The target is the ribosomal protein S18 acetylase RimI, from the Terrabacteria group: MTTEPNTSTGIRFAVPDDAPTAARLQVEFAVEFDSPTPSREVLTPRFRALIADASAFVLFAGAPPEPQGYAVVTLRPTVYCDGPLAVLDELYVGPGLRGAGIGTALLEHAIAEVRRRGGGEMHINVDEDDVDARRFYERQGFVNIEPGTDYRMLCYIREL

The starting binder is a nanobody: EVQLVESGGGLVQAGGSLRLSCAASGFTFRDYDVDWYRQAPGKQRVVVASISSSGRTLYSNSVKGRFTISRDNAKNTVYLQMNSLKPEDTAVYYCAAAKENPTDGTITQYWGQGTQVTVSS

Predicted starting complex, target first:
Amino acid sequence: MTTEPNTSTGIRFAVPDDAPTAARLQVEFAVEFDSPTPSREVLTPRFRALIADASAFVLFAGAPPEPQGYAVVTLRPTVYCDGPLAVLDELYVGPGLRGAGIGTALLEHAIAEVRRRGGGEMHINVDEDDVDARRFYERQGFVNIEPGTDYRMLCYIREL
Amino acid sequence: EVQLVESGGGLVQAGGSLRLSCAASGFTFRDYDVDWYRQAPGKQRVVVASISSSGRTLYSNSVKGRFTISRDNAKNTVYLQMNSLKPEDTAVYYCAAAKENPTDGTITQYWGQGTQVTVSS
Repeated sequence: MTTEPNTSTGIRFAVPDDAPTAARLQVEFAVEFDSPTPSREVLTPRFRALIADASAFVLFAGAPPEPQGYAVVTLRPTVYCDGPLAVLDELYVGPGLRGAGIGTALLEHAIAEVRRRGGGEMHINVDEDDVDARRFYERQGFVNIEPGTDYRMLCYIREL
Repeated sequence: EVQLVESGGGLVQAGGSLRLSCAASGFTFRDYDVDWYRQAPGKQRVVVASISSSGRTLYSNSVKGRFTISRDNAKNTVYLQMNSLKPEDTAVYYCAAAKENPTDGTITQYWGQGTQVTVSS
């Protein structure tokens, strides 16, 4: 029996040698959303370290050198269960490719991997005015209202 | 000797146009993706337009519809056509060429020296 390295939907885990591809996608994401980002030269060694780290993983939709999208997940310990807490740090599908289920496939594979590692909860930060992202995540079962309440859960940040 | 040289910057009134060029020498330019960055004084450098080695383009929302990136691999040159310029487009514009190294997962990246674009109101 031969094990395919690619997933059945074209979703695959990045390996450390994929770091330049991840860096390119991160810059493309930042370009589309008018965000500052480190250069590809700076990002590449950071992605290599992240992909090699047991507390993170990166997924591609499609194979290098031209994946259609990517997801970055980090995992941290929590006192509330035996398994890790996951954060979906990045989820990006290239322009003109949205609406074809690629984002859903990336997210479903990310959730499956988190579950395989024993995690039971995934967090995502979304800007309030990003109505398209909010719609997508809410359709996928993410919530920002504590069940049984009428108030939103908030993320507060401070630069140090 | 590797070089990326930007040209075409200058002073222009709001609503005007400029065409920036990024001319490459000393390497196989057709294999490189090219990004145009800009940096206003005291601000972080941001990418405004990109063109891949295969010709795919990407634009930031702040310039989409006004800027067009293109490449001429025979001349080893990438262009940025900048129309409907606004004072907020005032910045030093840099081109950067990047290529993934296929055997070791590293990246080669070269930078130009930059060209000033100033848009007066």

The site consists mainly of RimI helices and a connecting loop. It mixes charged residues (Asp17, Arg24, Glu28, Arg40, Glu41, Arg48) with small nonpolar patches (Pro20, Val27, Val31, Pro36). The nanobody meets it with framework residues and all three binding loops, CDR1 to CDR3.

Every structure and binding outcome here is computed, and none is measured. Numbering runs sequentially along each chain rather than by an antibody scheme. Substitutions are always in the binder, and each mutant is built on the current lead, initially the starting nanobody.

## Mutant 1: Gly105→Leu

Gly105, in CDR3, hydrogen-bonds through its backbone to target Arg48. Predicted binding under Gly105→Leu is essentially preserved, and the lead is unchanged. Leucine keeps that bond and rests against target Asp17, apparently to little benefit.

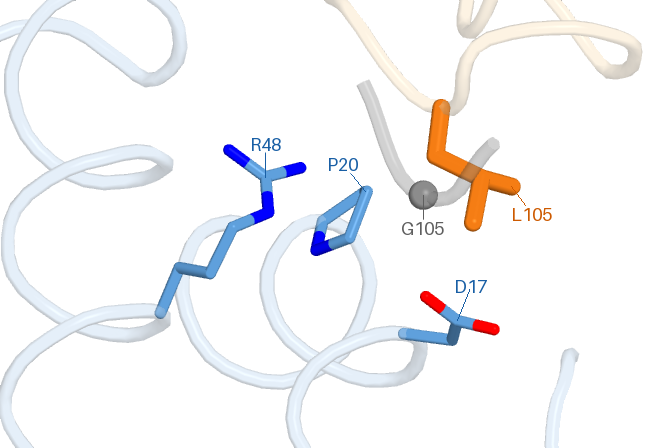
Gly105→Leu, with the old residue gray, the new one orange, and target Asp17, Pro20 and Arg48 blue. Throughout, dashed lines are the polar contacts of just the one model drawn; the text goes by what most predictions agree on, which may be fewer bonds.

## Mutant 2: Asp33→Gln

Asp33, in CDR1, forms a salt bridge with target Arg40. Should the binder carry Asp33→Gln, its affinity is expected to fall. The complex cannot be modelled reliably, but a neutral amide plausibly gives up a useful charge pair.

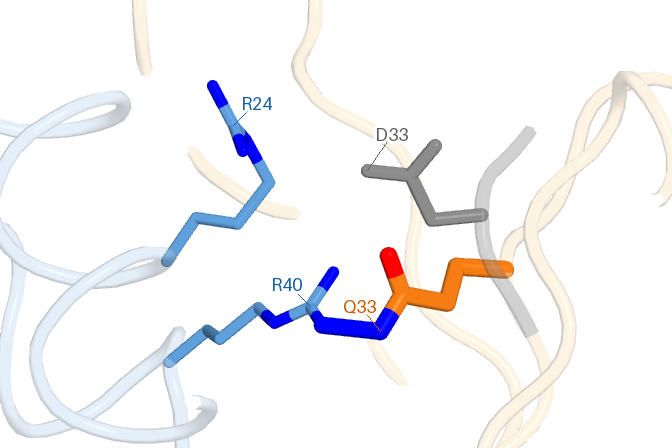
Asp33→Gln beside target Arg24 and Arg40.

## Mutant 3: Leu58→Ile + Gly105→Asp + Thr106→Leu

Leu58, in CDR2, lies against target Glu28 and Val31. Gly105 bonds to target Arg48, and Thr106 grazes target Pro20 and Arg48. In silico, these substitutions should lower affinity sharply. No dependable binding geometry emerges. Repulsion between the new aspartate and target Asp17 is one possible contributor.

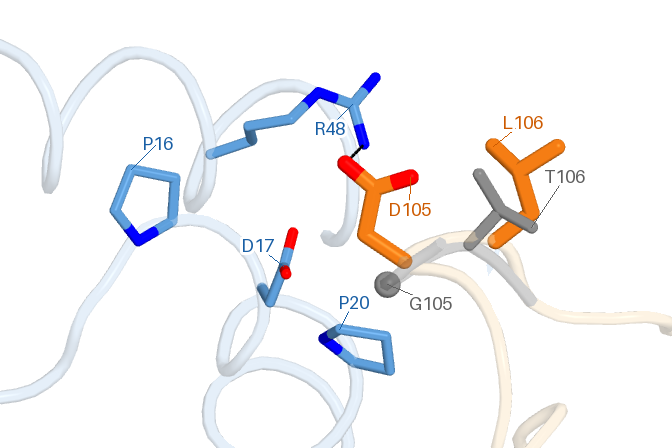
Gly105→Asp + Thr106→Leu near target Asp17, Pro20 and Arg48.

## Mutant 4: Leu58→Ile + Ala98→Asp + Glu100→Asp

Leu58 contacts target Glu28 and Val31. In CDR3, Ala98 touches target Arg40, while Glu100 meets target Pro20 and Thr21 and pairs with Arg24 and Arg40. Relative to the current lead, the modelled trio seems to strongly disfavor complex formation. The binder's placement is uncertain, though the shorter acid at 100 may fail to reach its partners.

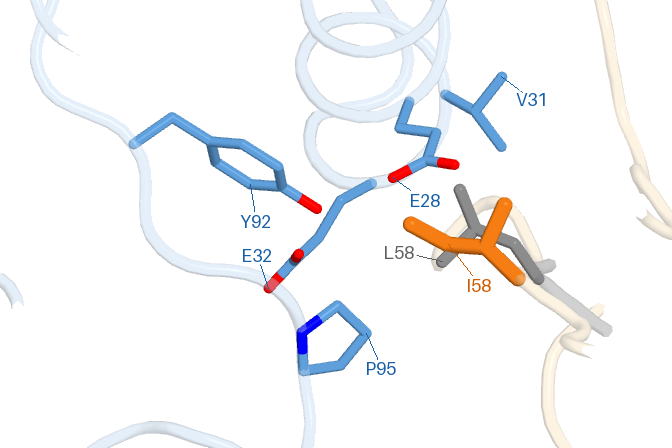
Leu58→Ile among target Glu28, Val31 and Pro95.

## Mutant 5: Gly105→Tyr

Gly105 offers only its backbone bond to target Arg48. Predicted binding under Gly105→Tyr is greatly improved, and this mutant becomes the current lead. Tyrosine retains the bond and lies against target Asp17. Elsewhere, target Arg40 gains packing from binder Asp33 and a salt bridge from binder Asp35. Leucine also reaches Asp17 without helping, so the broad aromatic ring may cover this surface better or seat the binder differently.

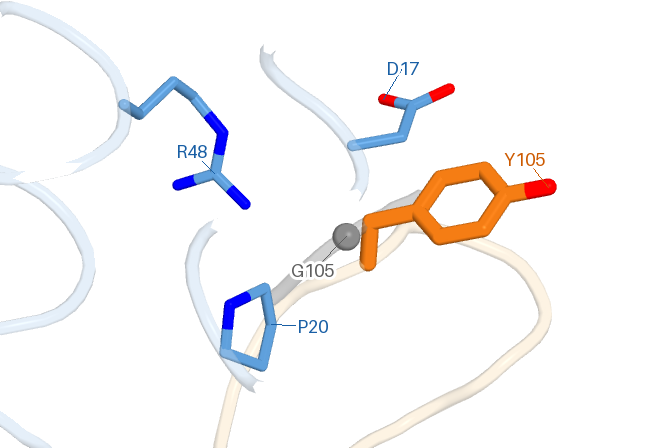
Gly105→Tyr with target Asp17, Pro20 and Arg48.

## Mutant 6: Asp35→Lys + Ile107→Gln + Gln109→Asn

Asp35, in CDR1, pairs with target Arg40. In CDR3, Ile107 covers target Arg40 and Thr44, and Gln109 bonds to the target backbone at Arg40 and Glu41. Should the binder carry all three substitutions, its computed affinity will fall steeply. The new contacts are unresolved, but lysine may repel Arg40, and glutamine may sacrifice nonpolar packing.

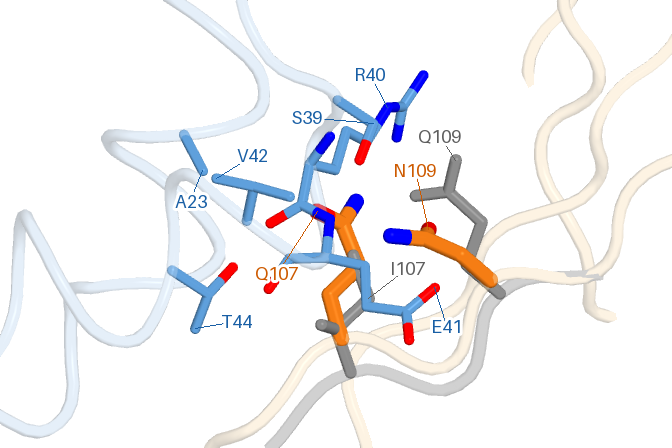
Ile107→Gln + Gln109→Asn, overlaid on the lead's pose, near target Arg40, Glu41 and Thr44.

## Mutant 7: Glu100→Ala + Asp104→Tyr + Tyr105→Arg

Glu100 touches target Pro20 and pairs with Arg24, Asp104 has no steady partner, and Tyr105 meets target Asp17 and Arg48. In silico, this set should lower affinity greatly. No trustworthy arrangement results. Losing a salt bridge and the aromatic ring together is a plausible cause.

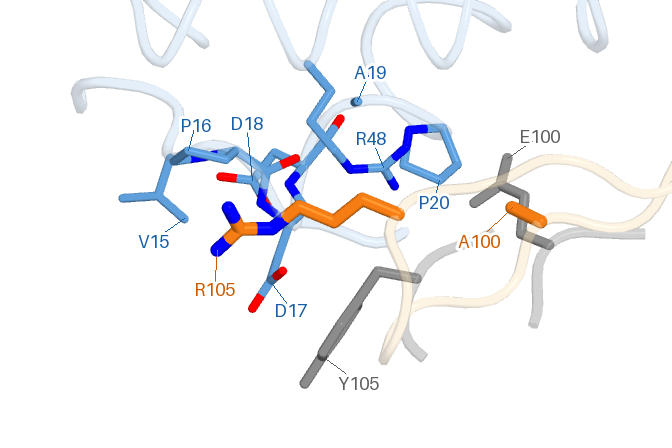
Glu100→Ala + Tyr105→Arg, overlaid on the lead's pose, near target Asp17, Pro20 and Arg48.

## Mutant 8: Glu100→His + Tyr105→Gly + Thr106→Ala

Glu100 engages target Pro20 and Arg24, Tyr105 engages target Asp17 and Arg48, and Thr106 only skims the surface. Against the current lead, this combination seems to strongly disfavor the predicted complex. His100 still touches Pro20 but lacks the salt bridge, while Gly105 and Ala106 make only glancing contact. CDR3 has probably lost part of its grip.

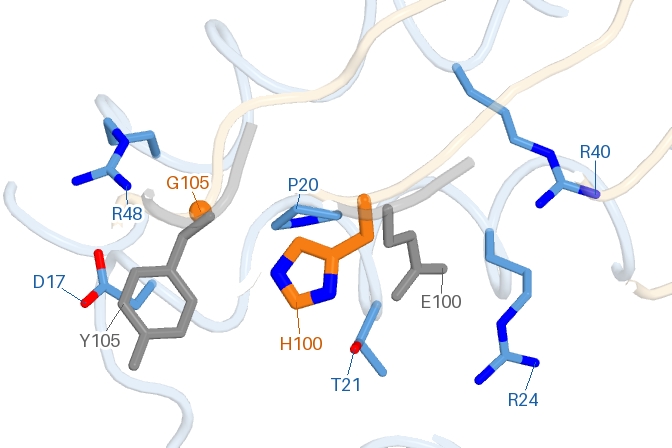
Glu100→His + Tyr105→Gly near target Asp17, Pro20, Arg24 and Arg48.

## Mutant 9: Arg56→Ala + Leu58→Tyr + Tyr105→Arg

In CDR2, Arg56 pairs with target Glu66 and Leu58 rests on target Glu28 and Pro95. Tyr105 meets target Asp17 and Arg48. Predicted binding under these substitutions is severely impaired. With no reliable structure, the lost charge pair, the added bulk at 58 and the missing ring at 105 all remain possible causes.

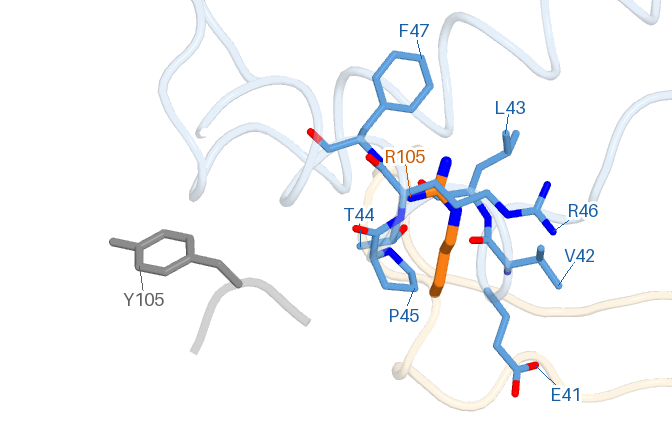
Tyr105→Arg, overlaid on the lead's pose, with target Glu41, Thr44 and Arg46.

## Mutant 10: Asp35→Arg + Ala98→Gly + Tyr105→Phe

Asp35 and Ala98 both contact target Arg40, while Tyr105 contacts target Asp17 and Arg48. Should the binder carry this trio, its affinity is expected to drop sharply. Its position on RimI becomes unclear. Arg35 may repel target Arg40, so the result cannot tell us whether the tyrosine hydroxyl matters.

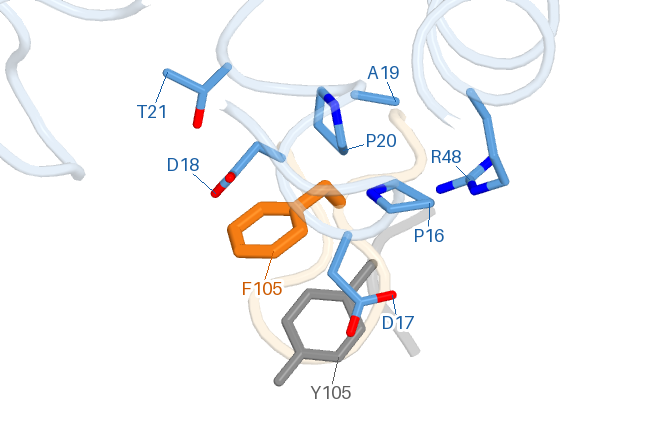
Tyr105→Phe, overlaid on the lead's pose, near target Asp17, Pro20 and Arg48.

## Mutant 11: Asp35→Tyr + Ile107→Val + Gln109→Glu

Asp35 pairs with target Arg40, Ile107 covers target Arg40 and Thr44, and Gln109 bonds to the target backbone at Arg40 and Glu41. In silico, these substitutions should raise affinity, and all three join Tyr105 in the current lead.

Tyr35 lies against target Val27 and Arg40 and hydrogen-bonds to the latter. Val107 touches target Pro20, Arg40, Glu41 and Thr44. Glu109 bonds to target Ser39 and the Arg40 backbone, although it sits against the like-charged Glu41. Tyr105 also reaches target Pro20.

In exchange, Glu100 loses its bridge to target Arg24, and Asp33 and Leu58 lose their packing against target Arg40 and Pro95, respectively. A better fit around Arg40 and Pro20 may outweigh these losses, but no single substitution can take the credit.

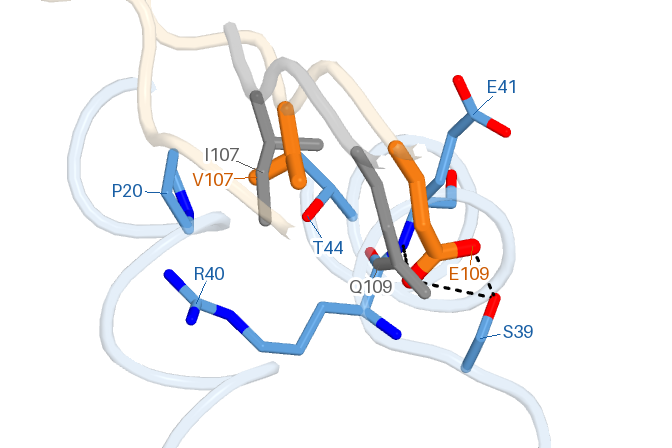
Ile107→Val + Gln109→Glu with target Pro20, Ser39, Arg40, Glu41 and Thr44.

## Mutant 12: Tyr35→Asp + Leu58→Phe + Tyr105→Gly

Tyr35 covers target Val27 and Arg40, Leu58 touches target Glu28, and Tyr105 covers target Asp17 and Pro20. Relative to the current lead, the modelled changes seem to strongly disfavor complex formation. The salt bridges of Asp35 and Glu100 return, and Phe58 reaches target Pro95. These gains apparently cannot replace the packing of the two tyrosines.

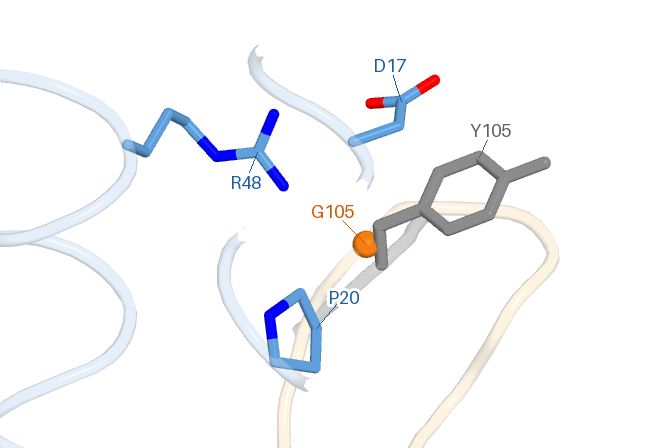
Tyr105→Gly beside target Asp17, Pro20 and Arg48.

## Mutant 13: Thr108→Lys

Thr108, in CDR3, only brushes target Glu41. Predicted binding under Thr108→Lys is about the same, so the lead stands. Lysine remains just as peripheral and forms no salt bridge, which likely explains why its charge adds little.

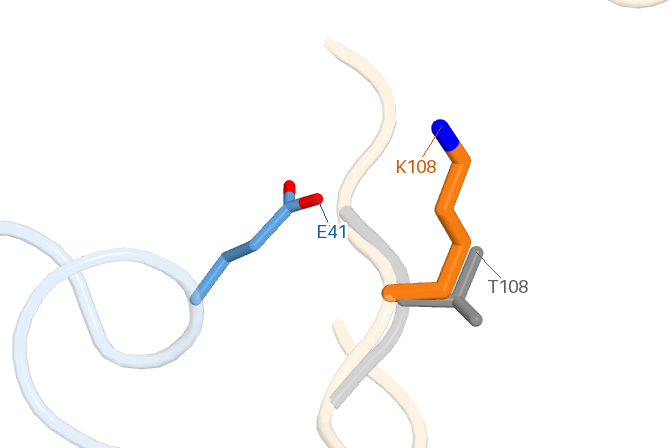
Thr108→Lys near target Glu41.

## Mutant 14: Tyr35→Arg + Tyr105→Leu + Glu109→Asp

Tyr35 meets target Val27 and Arg40, Tyr105 meets target Asp17, Pro20 and Arg48, and Glu109 bonds to target Ser39 and Arg40. Should the binder carry these substitutions, its computed affinity will fall far. No credible pose is available. Repulsion at 35, a lost ring at 105 and shorter reach at 109 could each contribute.

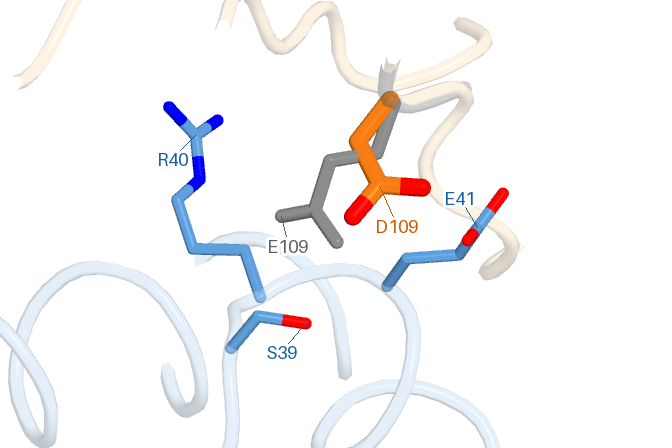
Glu109→Asp, overlaid on the lead's pose, near target Ser39, Arg40 and Glu41.

## Mutant 15: Glu109→Arg

Glu109 bonds to target Ser39 and the Arg40 backbone, beside the negative charge of Glu41. In silico, Glu109→Arg should lower affinity drastically. The mutant cannot be placed with confidence. Glutamine and glutamate both accept hydrogen bonds, whereas arginine's side chain only donates them, so accepting may matter more here than complementing Glu41. Bulk could also interfere.

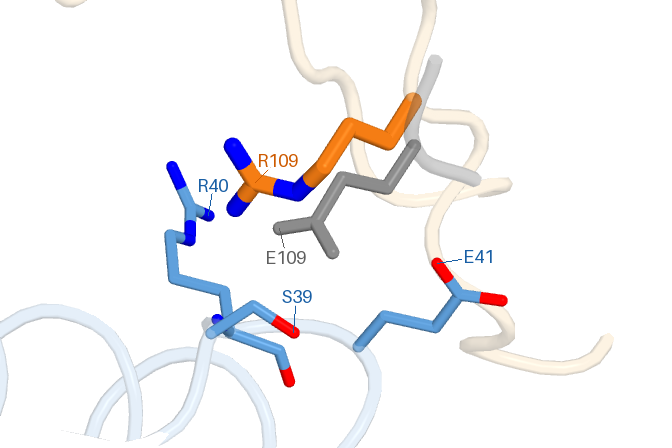
Glu109→Arg with target Ser39, Arg40 and Glu41.

## Mutant 16: Ala98→Asp + Tyr105→Gly + Glu109→Tyr

Ala98 touches target Arg40, Tyr105 covers target Asp17 and Pro20, and Glu109 bonds to target Ser39 and Arg40. Compared with the current lead, this set seems to strongly disfavor the predicted complex. Asp98 and Glu100 both pair with target Arg40, but Tyr35 and Val107 lose hold of it. Gly105 keeps only its backbone bond, and Tyr109 bonds to target Glu41 instead. Again, new salt bridges appear not to repay lost packing and hydrogen bonds.

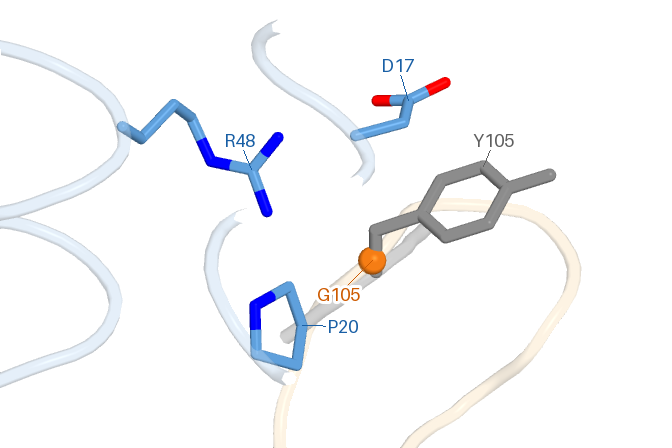
Tyr105→Gly near target Asp17, Pro20 and Arg48.

## Mutant 17: Tyr35→Gln + Glu100→Tyr + Glu109→Asn

Tyr35 contacts target Val27 and Arg40, Glu100 touches target Pro20, and Glu109 bonds to target Ser39 and Arg40. Predicted binding under these substitutions is greatly impaired. The geometry is too uncertain to explain why, though the lost ring at 35 and shorter side chain at 109 are candidates.

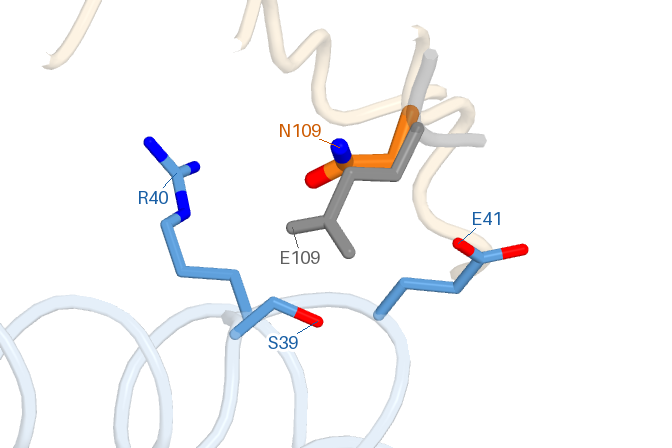
Glu109→Asn beside target Ser39, Arg40 and Glu41.

## What RimI wants from a binder

The best design by prediction is mutant 11, which carries Asp35→Tyr + Gly105→Tyr + Ile107→Val + Gln109→Glu and ranks far above the start: EVQLVESGGGLVQAGGSLRLSCAASGFTFRDYDVYWYRQAPGKQRVVVASISSSGRTLYSNSVKGRFTISRDNAKNTVYLQMNSLKPEDTAVYYCAAAKENPTDYTVTEYWGQGTQVTVSS

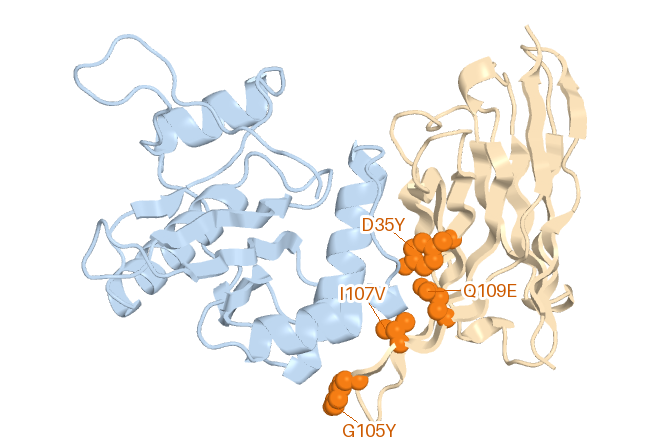
The final complex, with RimI pale blue, the nanobody pale orange, and side chains that differ from the start as orange spheres.

The predictions most clearly favor tyrosine at binder position 105, over target Asp17 and Pro20. They also favor surrounding target Arg40 with an acid at 33, tyrosine at 35, a small residue at 98 and a branched nonpolar one at 107. Position 109 appears to suit a hydrogen-bond acceptor long enough to reach target Ser39 and the Arg40 backbone. The advantage of Tyr35, Val107 and Glu109 over the starting residues is seen only as a group.

The modelled interface also rests on binder Arg56 and Leu58 at target Glu28, neither varied alone, and on untested framework contacts from target Val31 to Pro36. Binder position 108 tolerates lysine.

The predictions argue against neutralizing binder Asp33 or placing arginine at 109 and, from combined substitutions only, against positive charge at 35 or trading tyrosine packing for extra salt bridges.